# Refining a minibinder against an acyl-CoA thioesterase

The target is an acyl-CoA thioesterase from a Planctomycetota bacterium.

Target sequence: MGLLHHANYLIYFEQGRTELLRSSGYSYKDLEDQGYLLVLTKIEVRYRSPARYDDLLTLRTSTLRTTAARIDHGYELSREGVLVAEGSSTLACVDRDGKVQVLPEFLRGAD

Starting binder: QRRARRIRVPPALVFIERDSGGRDSYLFIEDVVVVSPNEVELRLRFVEMTPEEAARLRRELEAAAR

Backbone model:
């Protein structure tokens, strides 16, 4: 087992977003089937300390902000209380033609 | 602040990459805790497994989820 490559951390973050959406009863596939594509437009990662394959990590994933068409997420990845990486990302909601559209109502909150 | 709600989510094994040495890379999600409507906490690790080991674990996870 070697050190995790920088791209592995993005895989962690993506899985966090997936489980966060699933906790609301939906999947990204469900949204895609309804014509809502969520595409990553920004990702920022700060690497604090290295991690390796087979390390048991704790990932906190949270919704930072939701606008009409965008969702910002925050990430905190740690190993036994020690910060490994932190980051944020922005998803934009687009239709199948790539045009920006408003998020499904359940993601926008009660307006 | 509300206390975190622990909702049992079955462990999952997510295929990541085929390795030339016969052990593929997976992301094993051991636990998911719903902290609030806007936050989850995952316990996870990257692991390497042979296809046989992964298939066996998937069957066990699926059986446990029934």
């Amino acid at each position: 087992m070697g050190l995790l490559h920088h791209a592995n951390y993005l895989i962690y973050f993506e899985q966090g977003r997936t489980e966060l959406l699933r906790s609301s009863g939906y999947s990204y596939k469900d949204l895609e089937d309804q014509g809502y594509l969520l595409v990553l437009t920004k990702i920022e990662v700060r690497y604090r300390s290295p991690a390796r394959y087979d390390d048991l990590l704790t990932l906190r994933t949270s919704t930072l902000r939701t606008t009409a068409a965008r969702i910002d997420h925050g990430y905190e990845l740690s190993r036994e209380g020690v910060l490994v990486a932190e980051g944020s990302s922005t998803l934009a909601c687009v239709d199948r033609d790539g045009k920006v559209q408003v998020l499904p109502e359940f993601l926008r909150g009660a307006d | 602040q509300r206390r975190a709600r622990r909702i049992r989510v079955p462990p999952a094994l997510v295929f990541i990459e085929r390795d030339s040495g016969g052990r593929d890379s997976y992301l094993f999600i051991e636990d998911v805790v719903v902290v609030s409507p806007n936050e989850v906490e995952l316990r996870l690790r990257f692991v390497e497994m042979t296809p046989e080991e992964a298939a066996r674990l998937r069957r066990e996870l699926e059986a446990a989820a029934r």

Every structure and binding effect here is a computed best guess, not a measurement.

## The helix face and strand edge

The first design makes the binder replacements Val9→Arg and Val35→Leu. Relative to the starting binder, they are predicted to strengthen the interaction. Loop residue Val9 only grazes the target's helical Glu19, whereas arginine forms a salt bridge with it. Leu35 reaches target Arg60, which valine does not. Either could help, and this design becomes the reference, the best so far.

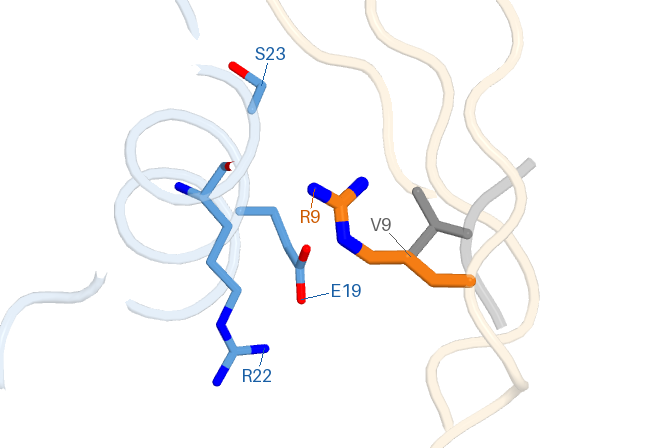
Val9→Arg near target Glu19, Arg22 and Ser23, with the old side chain gray, the new one orange and the target's residues blue. Dashes in these pictures mark polar contacts in a single prediction; the text follows the consensus of the predictions, so the two can differ.

Under Ile16→Val, Glu41→Arg and Val47→Leu, predicted binding is essentially unaffected. Val16 still touches target Ile11, Arg41 adds target Arg60 to its Thr58 contact, and Leu47 settles against target Asp54. Binder Leu35 and Glu39 stop packing against Arg60, perhaps offsetting the gains. The reference stays.

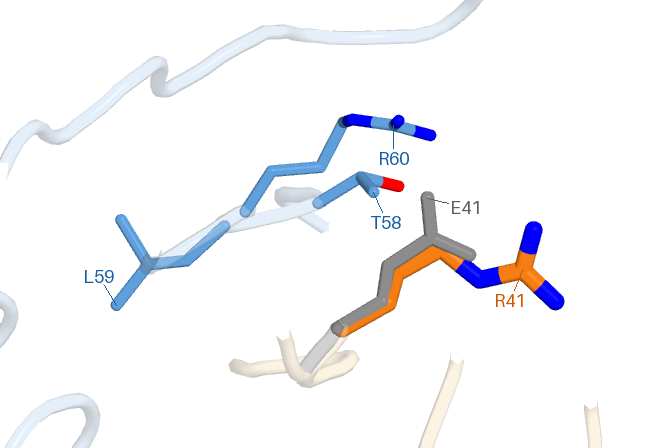
Glu41→Arg beside target Thr58, Leu59 and Arg60.

Val32→Lys, Val34→Gln and Glu48→Ile are expected to make the binder neither tighter nor looser. Lys32 adds a salt bridge to target Glu19, both Lys32 and Gln34 hydrogen-bond to target Ser23, and Ile48 keeps the contact with target Tyr53. Exposed polar bonds compete with water, which may explain the lack of gain. None is kept.

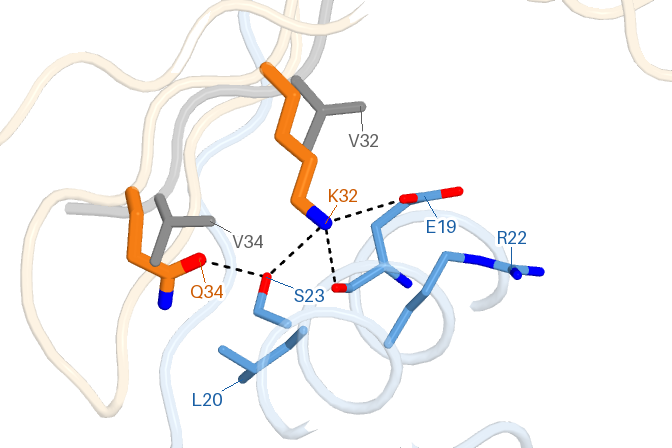
Val32→Lys and Val34→Gln near target Glu19, Leu20, Arg22 and Ser23.

## Around the target's Tyr12

According to the prediction, Arg6→Pro, Leu44→Ala and Phe46→Met make the binder better at holding the target. Position 6, in a loop, makes no lasting contact either way. In the binder's third strand, Ala44 gives up leucine's packing against target Tyr12, Leu57 and Leu59 but keeps its backbone bond to Leu57. Met46 retains phenylalanine's contacts with target Leu4, Asn8, Tyr12 and Tyr53, and its backbone gains a hydrogen bond to Tyr12. Slimmer side chains may let the strand settle closer, though no single replacement can be credited. This becomes the reference.

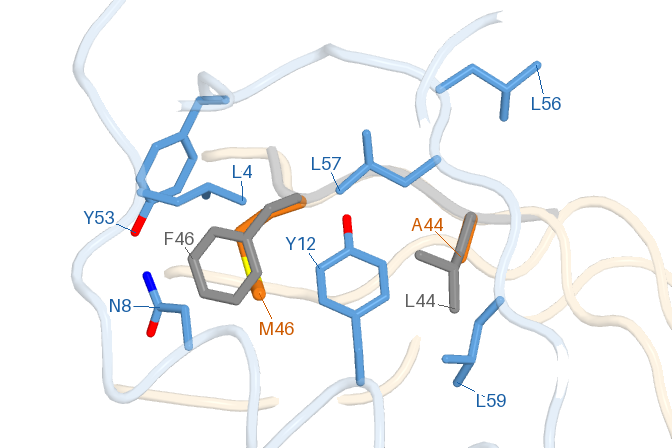
Phe46→Met and Leu44→Ala among target Leu4, Asn8, Tyr12, Tyr53 and Leu57.

Relative to the reference, Arg2→Tyr, Leu35→Val and Ala44→Glu weaken the modelled interaction. Position 2 stays clear of the target, and Val35 loses a marginal touch on target Arg60. Glu44 presses against target Tyr12, putting a charge where leucine once found hydrophobic partners, a plausible cost. The design is dropped.

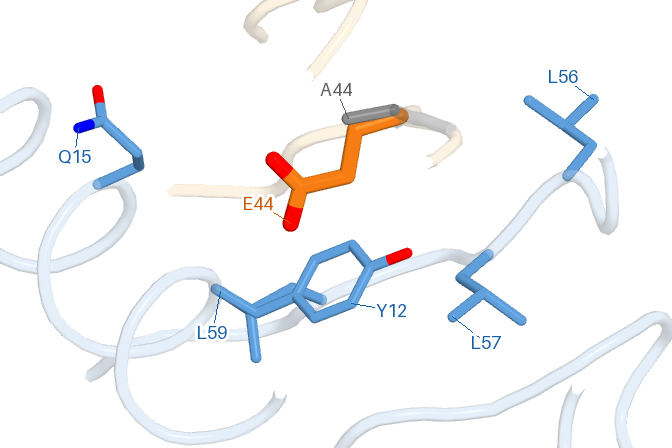
Ala44→Glu near target Tyr12, Gln15, Leu57 and Leu59.

With Asn38→Asp, Arg43→Asn and Met46→Thr, computed binding is about the same, so the reference stands. Asp38 preserves the backbone bond to target Thr63, and Asn43 trades packing against target Leu56 and Thr58 for a hydrogen bond to Thr58. Thr46 packs less widely but adds a side-chain hydrogen bond to target Tyr12.

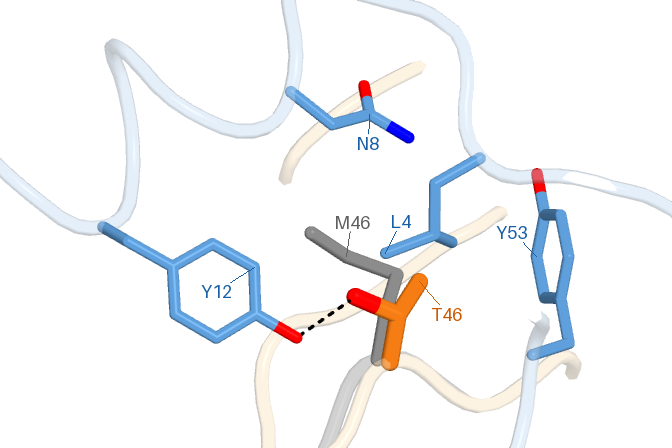
Met46→Thr among target Leu4, Asn8, Tyr12 and Tyr53.

## Along the paired strands

Glu39→Ala likely leaves the binder neither tighter nor looser in the model. Alanine loses the hydrogen bond to Ser62 in the target's strand but still rests against it, suggesting that the bond contributes little. Glu39 stays.

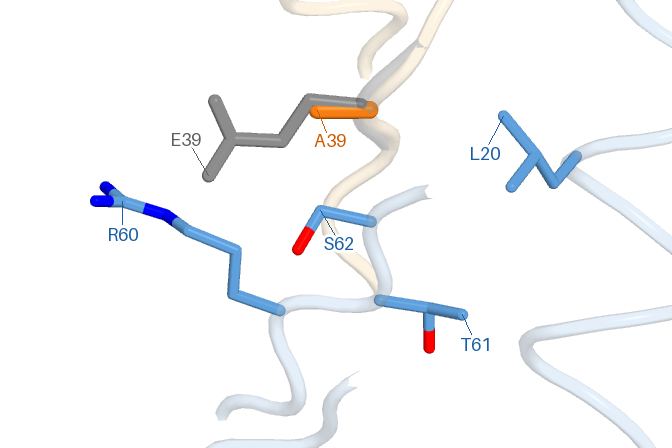
Glu39→Ala beside target Arg60, Thr61 and Ser62.

Leu27→Trp, Glu41→Tyr and Met46→Tyr are predicted to make the binder no better or worse at holding the target. Leu27 touches target Tyr12 and Gln15, while tryptophan spreads over Leu4, Asn8, Tyr9, Ile11, Tyr12 and Leu57. However, Tyr46 loses contact with target Tyr12, and Tyr41 swaps the salt bridge to target Arg60 for a hydrogen bond. These changes may cancel, and none is carried forward.

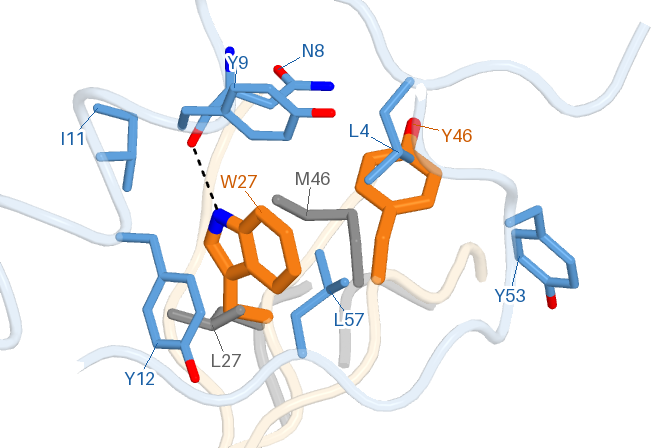
Met46→Tyr and Leu27→Trp near target Leu4, Asn8, Ile11, Tyr12 and Tyr53.

Compared with the reference, Val32→Pro makes the predicted interaction weaker and is discarded. Both side chains touch target Glu19, so that contact does not explain the loss. Proline lacks a backbone NH and may distort the binder's second strand.

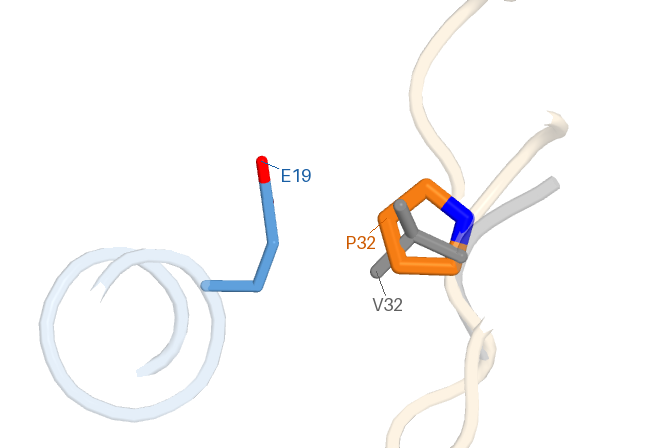
Val32→Pro beside target Glu19.

Under Glu41→Lys, modelled binding is effectively unchanged. The salt bridge to target Arg60 gives way to neighboring like charges, while packing against target Thr58 persists. As with arginine and tyrosine here, the result suggests that this charge pairing is dispensable. The reference keeps Glu41.

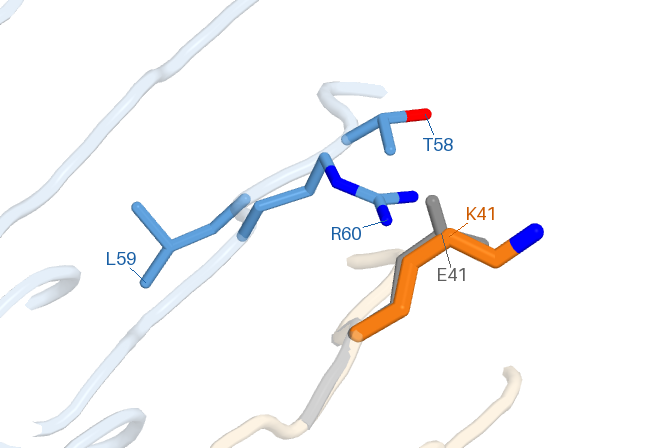
Glu41→Lys beside target Thr58, Leu59 and Arg60.

## Facing the target's Gln15 and Glu19

Val14→Ala, Val32→Tyr and Ala44→Ser likely give a looser binder, the prediction indicates, and are set aside. Ala14 largely withdraws from target Gln15, Tyr32 still meets target Glu19, and Ser44 keeps the backbone bond to target Leu57. Binder Leu42 loses target Leu59, as it does in the Glu44 design. Polarity at 44 is one possible cause.

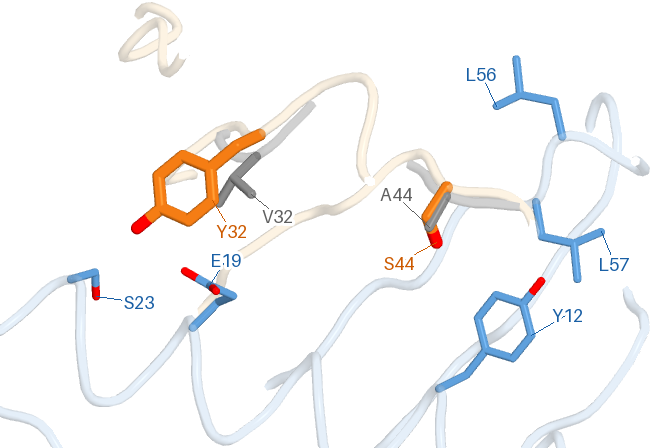
Ala44→Ser and Val32→Tyr near target Tyr12, Glu19, Ser23 and Leu57.

By the prediction, Leu27→Met leaves the binder's hold no better or worse. Methionine adds target Ile11 to leucine's partners, Tyr12 and Gln15, while binder Val14 and Met46 lose contact with target Gln15 and Asn8, respectively. The position seems to accept varied hydrophobic shapes, and Leu27 remains.

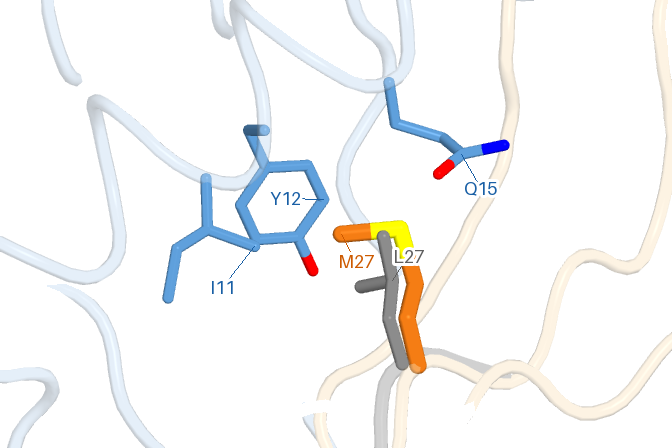
Leu27→Met against target Ile11, Tyr12 and Gln15.

Relative to the reference, Ala12→Tyr makes the computed interaction stronger. Alanine, in the binder's first strand, has no stable target contact, but tyrosine hydrogen-bonds to target Gln15 and Glu19. Binder Ile29 and Leu42 also gain packing against that helix, although binder Arg9 loses its salt bridge. A rigid ring delivering a hydroxyl seems to suit this polar patch. This design is the new reference.

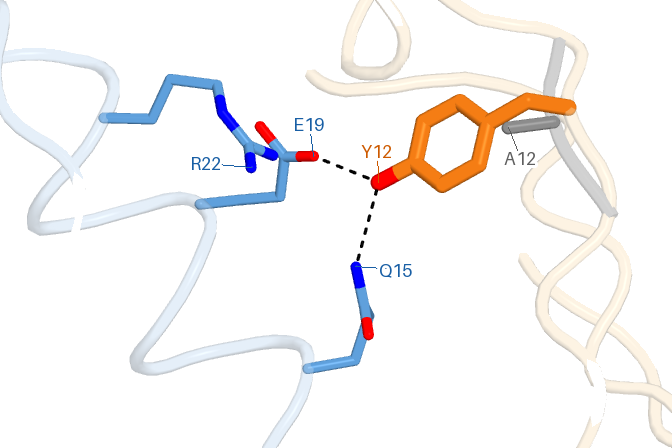
Ala12→Tyr near target Gln15, Glu19 and Arg22.

Under the binder replacements Tyr12→Phe, Arg43→Glu and Val47→Ala, predicted binding is far worse. No reliable complex emerges, so new contacts cannot be read. Phenylalanine lacks the hydroxyl that reaches target Gln15 and Glu19, and Glu43 may bring negative charge near target Asp54 and Asp55. Blame cannot be assigned, and all are rejected.

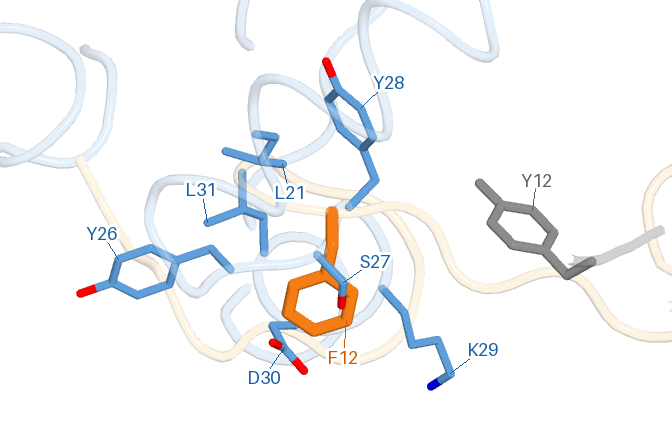
Tyr12→Phe, laid onto the earlier design's pose, with target Leu21 and Tyr26 through Leu31 drawn.

## The third strand and its neighbors

Val40→Ala is expected to make a far looser binder than the reference, and the model finds no convincing placement. Valine packs against target Glu19 and Leu20 while its backbone bonds to target Thr61. Alanine probably underfills this junction of helix and strand, and it favors strands less. Val40 stays.

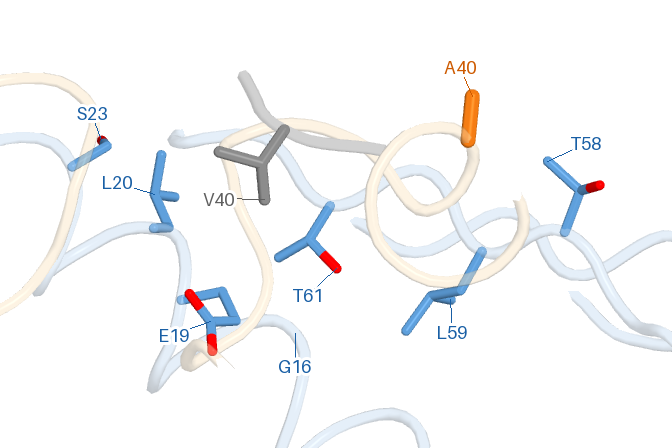
Val40→Ala, laid onto the earlier design's pose, near target Glu19, Leu20, Leu59 and Thr61.

According to the prediction, Arg2→His, Glu30→Asp and Arg45→Gln make the binder worse at holding the target. Position 2 again makes no lasting contact. The shorter Asp30 scarcely reaches target Leu56, and Gln45 leaves Leu56 while still bonding to the backbone of target Asp54. Uncovering that leucine, or removing a positive charge beside Asp54, could be the cost. The reference holds.

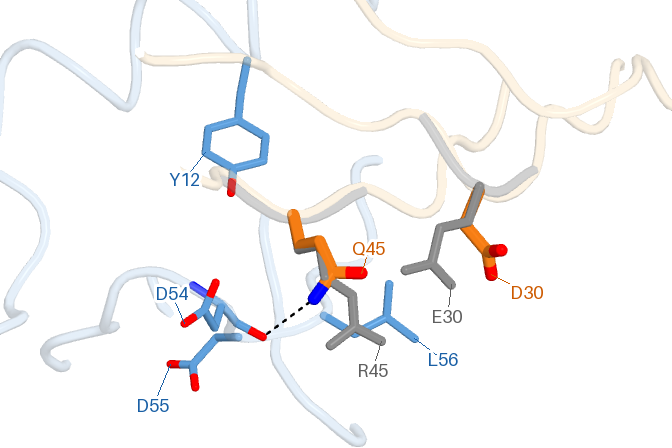
Arg45→Gln and Glu30→Asp near target Asp54, Asp55 and Leu56.

Against the reference, Glu39→Pro and Ala44→Glu make the predicted interaction far weaker, leaving its geometry uncertain. Glu39's salt bridge to target Arg60 is necessarily lost, but alanine's earlier tolerance there points more toward proline disturbing the strand. Glu44 also appears in an earlier weakened design, so both may contribute. Neither is kept.

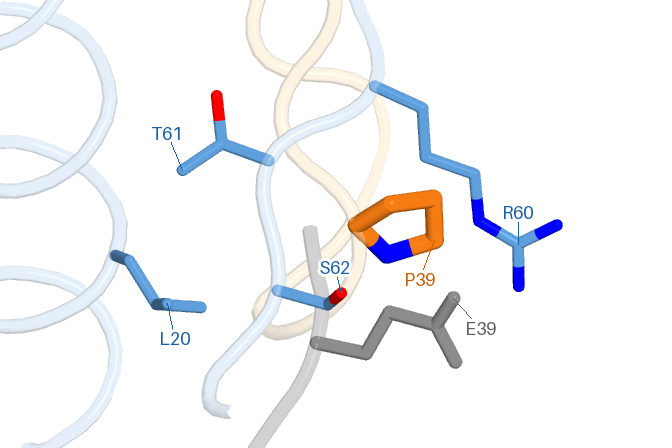
Glu39→Pro near target Leu20, Arg60, Thr61 and Ser62.

## What the target wants

The best design overall carries Arg6→Pro, Val9→Arg, Ala12→Tyr, Val35→Leu, Leu44→Ala and Phe46→Met. It has a confidently modelled interface and is predicted to bind far better than the starting binder.

Final binder: QRRARPIRRPPYLVFIERDSGGRDSYLFIEDVVVLSPNEVELRARMVEMTPEEAARLRRELEAAAR

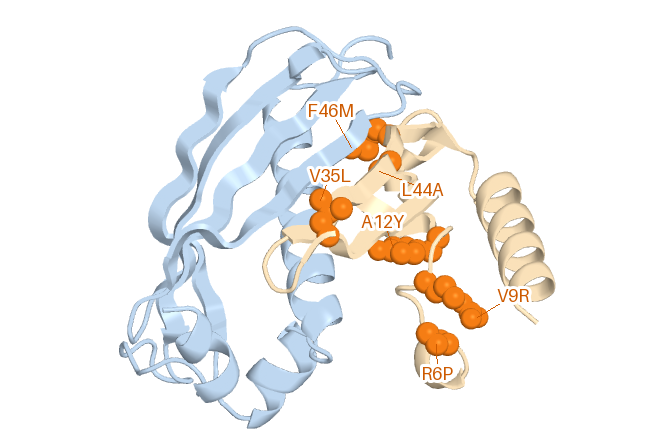
The final complex, with the target pale blue, the binder pale orange and side chains that differ from the start as orange spheres.

The predictions favor a binder strand that pairs with the target's, with the backbones of binder positions 38, 40, 42, 44 and 46 bonding to target Thr63, Thr61, Leu59, Leu57 and Asp54. Along it, they favor valine's hydrophobic bulk at 40 and, less certainly, a small nonpolar residue at 44. Leu42 packs against the target's helix but is never varied. Met46 sits among target Leu4, Asn8, Tyr12 and Tyr53, though other side chains appear acceptable there.

Beside that strand, the predictions favor binder Tyr12 reaching target Gln15 and Glu19, a hydrophobic residue at 27, and probably long side chains at 30 and 45 over target Leu56. Charge at 39 and 41 seems to matter little. They disfavor shrinking Val40 and placing proline in a strand and, on evidence from combined replacements only, putting a polar residue at 44 or removing the hydroxyl at 12.